Client: My target is an anti-anti-sigma factor from Streptomycetaceae: MTINKDVPATGTTGGIAVVDPAGELDVENLEPLRERLLQAAKSGPVVVLDASRITFGDSSFLRVLLEASHLTELRIAAPQPAIERLLSLVGMNMAMAVYPTLEEATALDAGKR

My starting nanobody, numbered sequentially along the chain, is: QVQLQESGGGLVQAGGSLRLSCAASGSISSSDVVGWYRQAPGKEREFVATIILDDILNYADSVKGRFTISRDNAKNTVYLQMNSLKPEDTAVYYCAVLTFYGGGDRTRTDYWGQGTQVTVSS

Computed backbone of the complex, before any changes:
């Protein structure tokens, strides 16, 4: 499990932080993820959520993602089909970009957005 | 199990208004996501609007400013107020409820209505 906070937001182009939770995410266990997303948003203009190991998210999970998207450019990488479908059905994919792979989500684009 | 029945569709001239209703059997939890979707002939079903946690409202860009989603939890009913209707809004409109804890497990189950036709004439 990797949080890529050492992608150097060393101050030259801004960093891309990666947050990679696993398992079922709901109101009972979301606070650590929320805190990691908030901290990642402070490290640079882009935060990538590696969603490849998320197996379930509820309405509270969706609210956490939306909160993060207001603080930073939030990108969703490699969601499993159930999560990808959830984001599409609720219209969240209009608020945050979804990428099929972590590699695509972490591509560095200076000055984007 | 949730059963959904849409109503309020019909024929309306461009610029007109319609209000769709979606009645649910049983209670819809505040933790459920409720939404409206539409499908025009020969096209894929598309997102129109959703409510998350009773207060997060999302709209497709094509309907922002013209459509308003709401819900009345006491009546187990979801509404779509459609104003300034355009011919391109012609579609079958479906309501949906996404539940997250059906059967006591963390299992999302999506319930869909049968649809109501909206036809907007020029």
């Amino acid at each position: 499990m990797t949080i890529n906070k050492d992608v150097p937001a060393t101050g030259t182009t801004g960093g891309i932080a990666v947050v990679d939770p696993a398992g079922e995410l709901d109101v009972e266990n979301l606070e650590p993820l929320r805190e990691r997303l908030l901290q990642a948003a402070k490290s640079g203009p882009v935060v990538v959520l590696d969603a490849s190991r998320i197996t379930f998210g509820d309405s509270s999970f969706l609210r956490v993602l939306l909160e993060a998207s207001h603080l930073t450019e939030l990108r969703i990488a490699a969601p499993q089909p159930a999560i990808e479908r959830l984001l599409s059905l609720v219209g969240m994919n209009m608020a945050m970009a979804v990428y099929p792979t972590l590699e695509e989500a972490t591509a560095l684009d200076a000055g984007k957005r | 199990q949730v059963q959904l029945q849409e109503s309020g569709g019909g024929l309306v001239q461009a610029g007109g208004s319609l209000r769709l209703s979606c009645a649910a059997s049983g209670s819809i939890s505040s933790s459920d996501v409720v939404g409206w979707y539409r499908q025009a002939p020969g096209k894929e079903r598309e997102f129109v609007a959703t409510i998350i946690l009773d207060d997060i409202l999302n709209y497709a860009d094509s309907v922002k400013g013209r459509f308003t989603i709401s819900r009345d939890n006491a009546k187990n009913t979801v509404y779509l107020q459609m104003n300034s209707l355009k011919p391109e809004d012609t579609a079958v409109y479906y309501c949906a409820v996404l539940t997250f804890y059906g059967g006591g497990d963390r299992t999302r189950t999506d319930y869909w209505g049968q649809g109501t036709q909206v036809t907007v004439s020029s």

How does it sit?

Consultant: Every structure and binding outcome here is computed, with nothing measured. The binder's V33, Y37, F47, T50 and L98 gather around the target's helical L89 and V90. In CDR2, I52, L53 and I56 lie along the target helix bearing S59, L62, R63 and L66. CDR3 covers the target's loop residues F56 and D58, with salt bridges from R106 to target D26 and from D110 to target R85.

Client: Categorise V33→Y, T50→I, L98→I and R106→Y together. V33 and T50 touch target V90, L98 meets L89, and R106 pairs with D26.

Consultant: Strongly affinity-reducing, by prediction. Y33 reaches more of the target, but I50 drops a hydrogen bond to V90's backbone, and Y106 keeps only target F56. Losing the salt bridge may contribute.

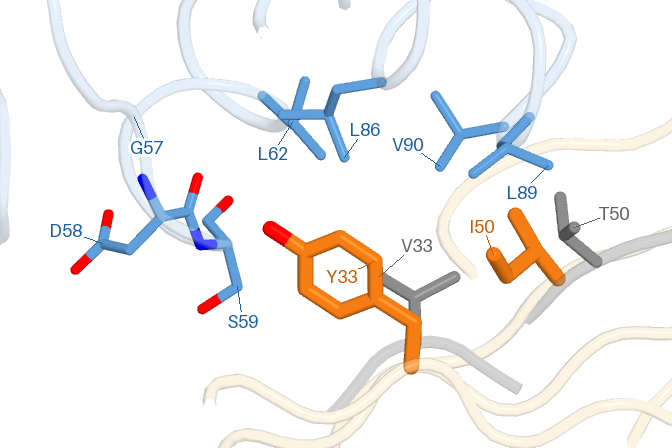
V33→Y and T50→I near target S59, L62 and V90, with old side chains gray, new ones orange and target residues blue. These views use one predicted model apiece and draw its polar contacts as dashes; some don't hold up in repeat predictions, and the text doesn't count them.

Client: Would ordering F100→I, Y101→R and R106→D give me a better binder? These CDR3 residues cover target F56, D58 and D26.

Consultant: No, a far worse one is predicted, with no reliable placement. Two aromatic rings go, and an acid beside target D26 would probably be repelled.

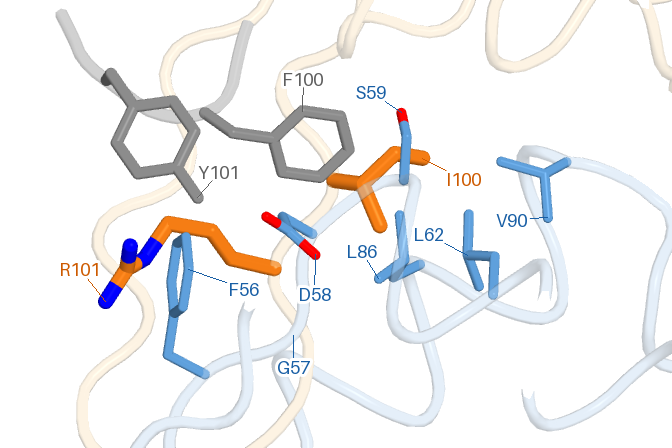
F100→I and Y101→R, overlaid on the parent's pose near target F56 and D58.

Client: Could F100→L, T107→S and D110→Y tighten the hold? F100 lies against target F56, T107 grazes it, and D110 pairs with R85.

Consultant: No, the modelled hold is much looser. L100 misses target F56, Y110 trades the salt bridge for contact with L89, and Y101 leaves D58. Leucine may be a poor substitute for a flat ring here.

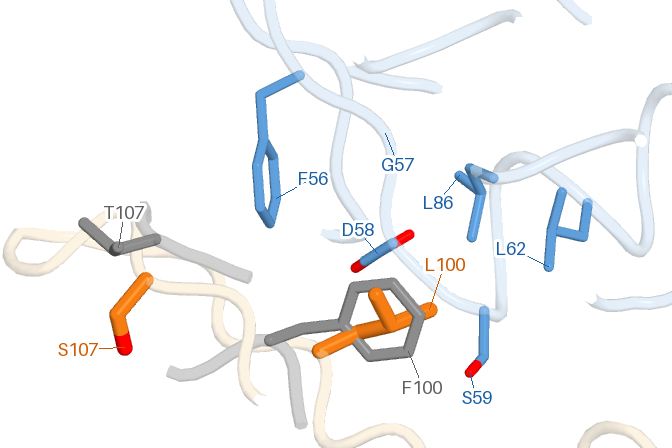
F100→L and T107→S near target F56, D58 and L86.

Client: Do L53→V, F100→L and R106→N do anything to binding? L53 rests on target S59 and R63; the other two share F56.

Consultant: Yes, they are expected to weaken it greatly. No dependable pose emerges, perhaps because three contacting side chains shrink at once.

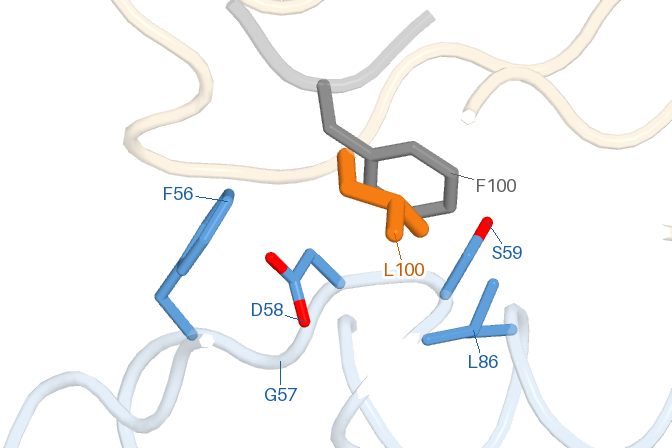
F100→L, superimposed on the parent's pose beside target F56 and D58.

Client: Categorise N58→K, L98→F and R106→Q. The binder's N58 hydrogen-bonds to target V90's backbone, L98 touches L89, and R106 pairs with D26.

Consultant: Sharply affinity-reducing in the model. K58 only brushes the target, and F98 keeps L89 while the binder's W112 loses it. Q106 still hydrogen-bonds to target D26, so the missing charge may matter.

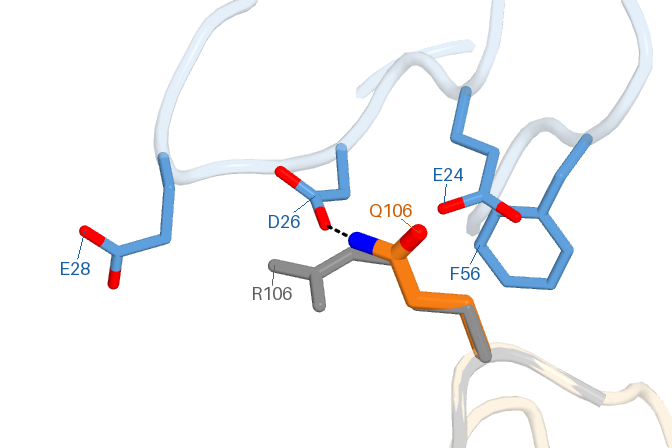
R106→Q among target E24, D26, E28 and F56.

Client: Would F100→N, T107→W and D110→W be a better order? The first two meet target F56, T107 only faintly, and D110 meets R85.

Consultant: No, the prediction is far worse, without a credible pose. Polar asparagine probably covers the target's F56 and L86 poorly, and two tryptophans may crowd the loop.

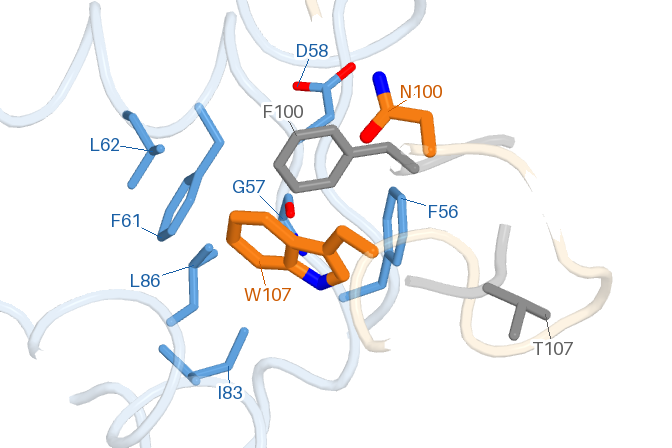
T107→W and F100→N, placed on the parent's pose near target F56 and L86.

Client: Could D32→E, L53→F, F100→V and D110→Y grip more tightly? D32 skims target S59, L53 touches S59 and R63, F100 covers F56, and D110 pairs with R85.

Consultant: No, the computed grip is much looser. E32 and F53 keep the same partners, but V100 shifts to target V27 and S59, and Y110 forfeits the salt bridge. The smaller residue at 100 may let CDR3 slip.

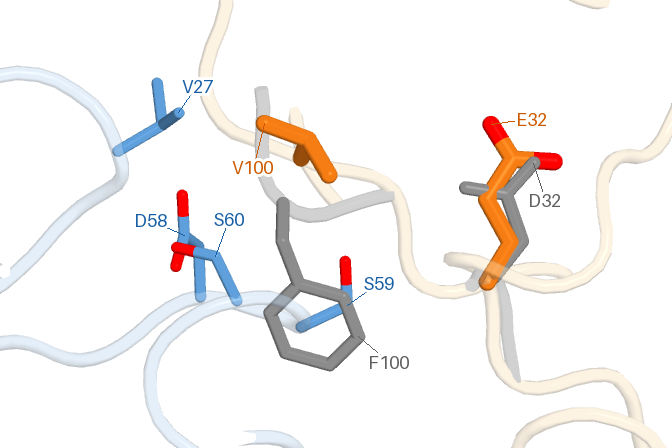
F100→V and D32→E near target V27 and S59, with the old binder laid onto the new pose.

Client: Do V33→D, I56→V and F100→V affect binding? V33 touches target V90, I56 spans R63 and L66, and F100 spans F56 to D58 plus L86.

Consultant: Yes, they are predicted to weaken it severely. D33 swaps target V90 for a hydrogen bond to S59, V56 loses L66, and V100 retains only F56. Reduced nonpolar coverage is a likely cause.

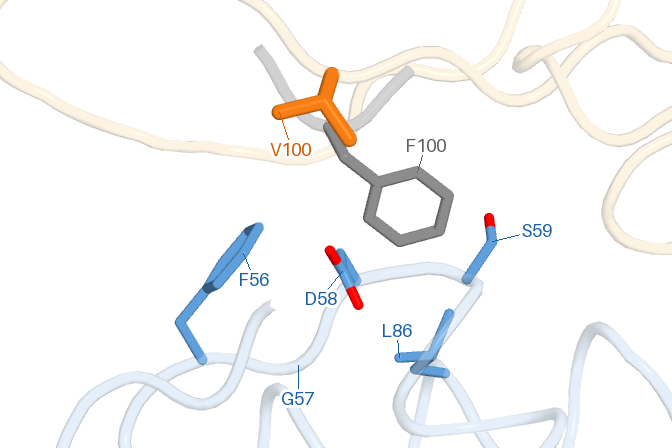
F100→V beside target F56, D58 and L86.

Client: Categorise I52→V, L98→F, Y101→D and D110→Y. In order, they contact target S59 and L62, L89, F56 and D58, and R85.

Consultant: Heavily affinity-reducing, as modelled. F98 adds target V90, but V52 loses L62, D101 disengages, and the R85 salt bridge goes. An acid at 101 probably sits badly near target D58.

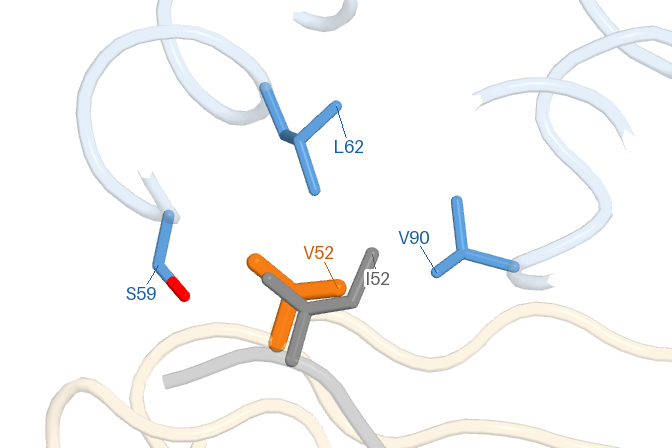
I52→V near target S59, L62 and V90.

Client: Would ordering D32→E, L53→F, F100→L and D110→E improve things? The first two touch target S59, D32 only lightly; F100 covers F56, and D110 pairs with R85.

Consultant: No, a worse binder is expected. E110 preserves the salt bridge, which may limit the damage, but L100 misses target F56 and Y101 again releases D58.

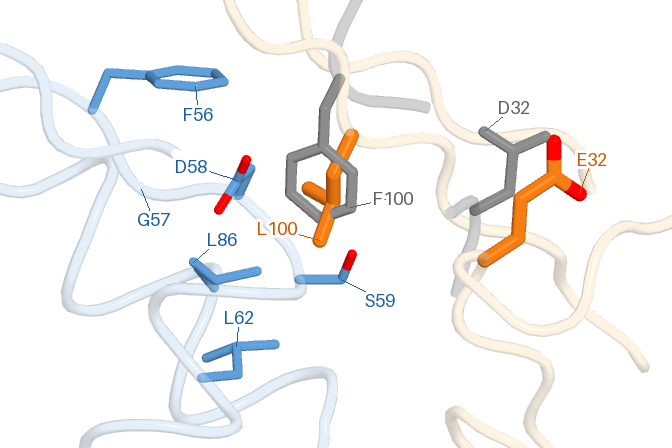
F100→L and D32→E near target F56, D58 and S59.

Client: Could F100→R, R106→N and D110→S give a tighter hold? The originals engage target F56, D26 and R85 respectively.

Consultant: No, a far looser hold is predicted, with no trustworthy pose. Removing the ring and both salt-bridging residues plausibly leaves CDR3 unanchored.

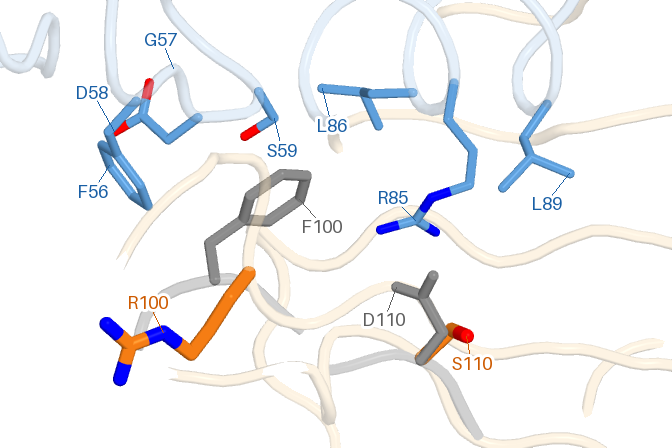
F100→R and D110→S, overlaid on the parent's pose near target F56 and R85.

Client: Do V33→I, N58→V and T99→V change binding? V33 touches target V90, N58 bonds to its backbone, and T99 has no steady partner.

Consultant: Yes, they are predicted to strengthen it, so this mutant becomes the parent sequence. I33 stays on target V90, V58 touches G91, and V99 makes no lasting contact. Greasier side chains may suit this patch, though several contacts disappear, and those remaining don't explain the gain.

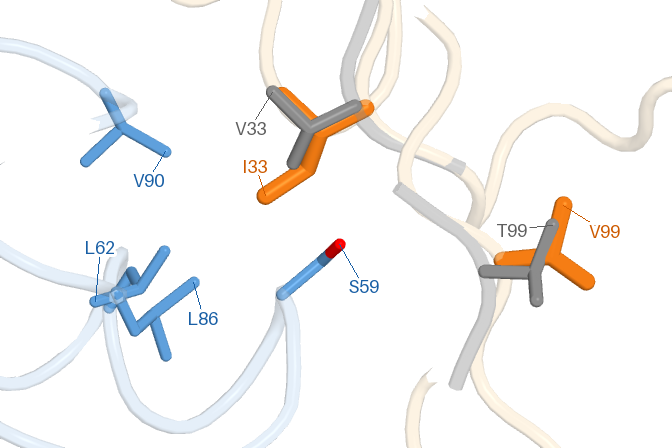
V33→I and T99→V, with target L62, L86 and V90.

Client: Categorise I52→T, L98→I and F100→L on that parent. I52 now touches target S59 and V90, L98 meets L89, and F100 covers F56 and D58.

Consultant: Strongly affinity-reducing, computationally. T52 loses target V90, L100 loses F56, and I98 keeps L89 while W112 lets go. Thinner hydrophobic packing may be responsible.

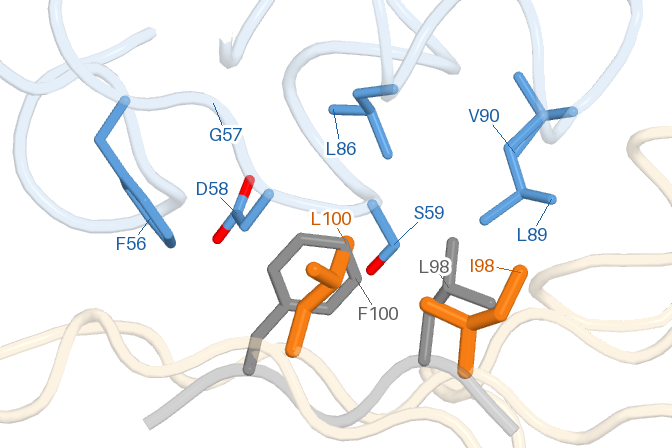
F100→L and L98→I near target F56, L86 and L89.

Client: Would T50→I, I52→L, G102→Y and D105→P be worth ordering? T50 bonds to target V90's backbone, I52 touches S59 and V90, and the others lack steady contacts.

Consultant: Yes, a better binder is predicted, and all four mutations join the parent sequence. I50 rests on target V90 without the hydrogen bond, L52 reaches L62, and P105 grazes E24. Y102 lies against target D26 and D58, hydrogen-bonding to D58. That added contact may help, though no mutation is tested alone. T50→I also appears in the first mutant, so its company evidently matters.

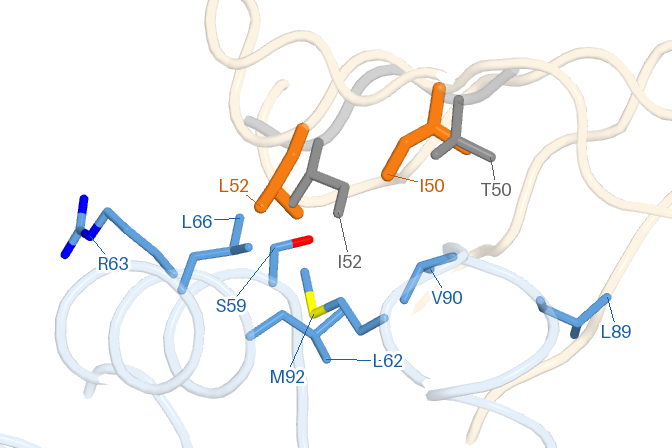
I52→L and T50→I near target S59, L62 and V90.

Client: Could I50→R, Y102→G, R106→M and T107→S tighten it? I50 touches target V90, Y102 bonds to D58, R106 pairs with D26 and E28, and T107 skims F56.

Consultant: No, the modelled hold is far looser, and the placement is uncertain. The mutant puts charge by a nonpolar valine and strips partners from the target's acids; either could hurt.

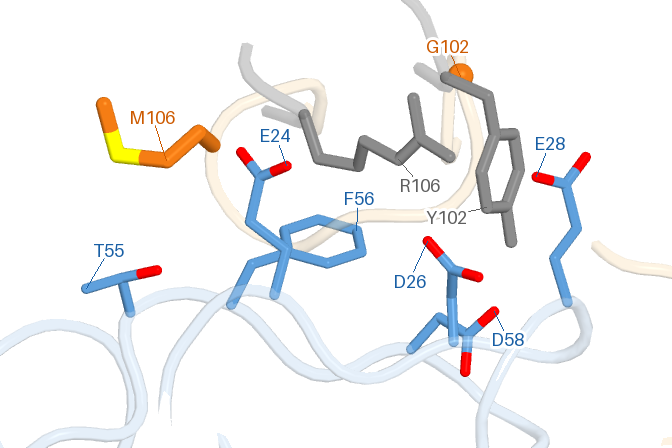
R106→M and Y102→G, superimposed on the parent's pose near target D26, E28 and D58.

Client: Do I33→M, L52→N, F100→Y and Y102→S matter for binding? I33 touches target V90, L52 meets S59 and L62, and both rings contact D58.

Consultant: Yes, they are expected to weaken it greatly. M33 gains contacts and Y100 keeps its partners, but N52 merely brushes target S59, S102 disengages, and L53 leaves the helix. Small polar residues at 52 and 102 probably cover too little.

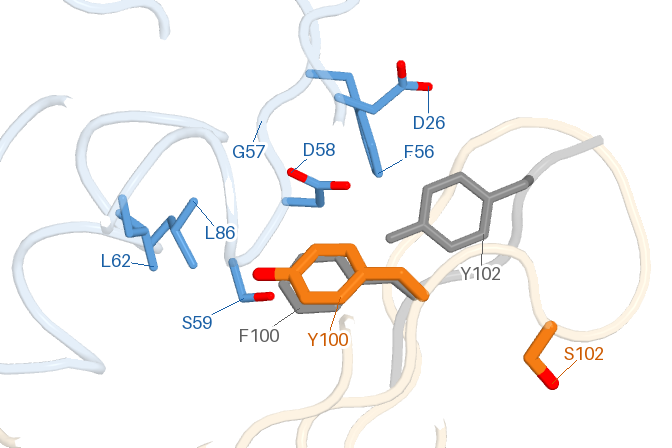
F100→Y and Y102→S near target D26, F56 and D58.

Client: Categorise I56→D, L98→E, Y102→D and R106→W. Their current target partners include R63, L89, D58 and D26 respectively.

Consultant: Predicted to be severely affinity-reducing, with no convincing pose. E98 would face the target's nonpolar L89 and D102 its acids, both likely mismatches.

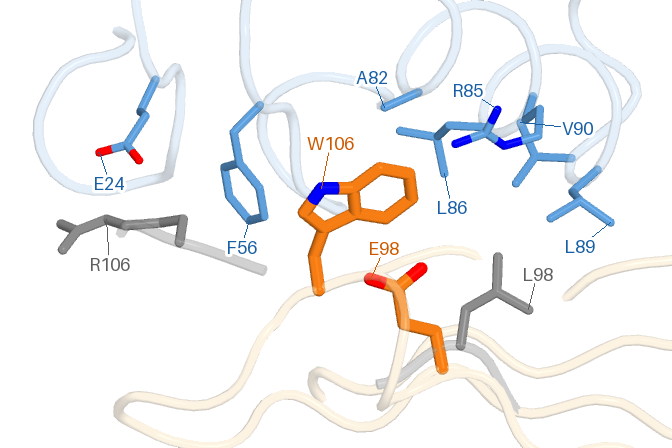
R106→W and L98→E, placed on the parent's pose near target E24, F56 and L89.

Client: Which design comes out best overall?

Consultant: The one carrying V33→I, T50→I, I52→L, N58→V, T99→V, G102→Y and D105→P. It has a confidently modelled interface and is predicted to bind far better than the start: QVQLQESGGGLVQAGGSLRLSCAASGSISSSDIVGWYRQAPGKEREFVAIILLDDILVYADSVKGRFTISRDNAKNTVYLQMNSLKPEDTAVYYCAVLVFYYGGPRTRTDYWGQGTQVTVSS

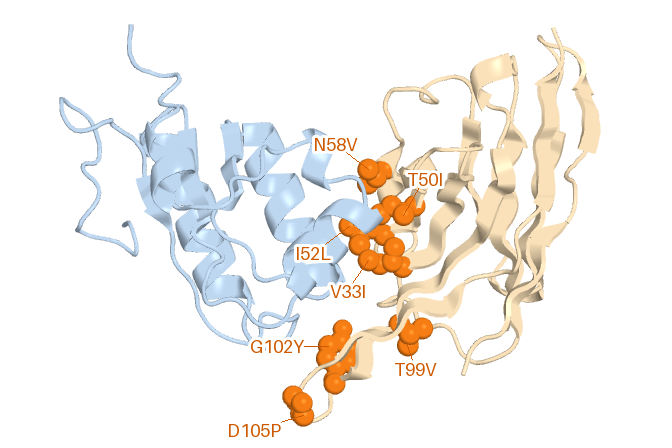
The whole final complex, with the target pale blue, the binder pale orange and side chains differing from the start as orange spheres.

Client: So what does this target want?

Consultant: The predictions favor hydrophobic cover for the target's L89 and V90, from the binder's I33, Y37, F47, I50, L98 and W112, with Y37 also bonding to L89's backbone. Along the target's S59 to R63 helix, they favor the aliphatic L52, L53 and I56. On the target's loops, they favor phenylalanine at binder position 100 against F56, tyrosine at 102 bonding to D58, and arginine at 106 pairing with D26 and E28.

They disfavor acids facing those acidic loops, charges on the hydrophobic patch, and smaller side chains at 52. Every mutant replacing F100, R106 or D110 is predicted to bind worse, although D110's salt bridge is absent from the final model. Since mutations always come in groups, each single-position preference remains an inference.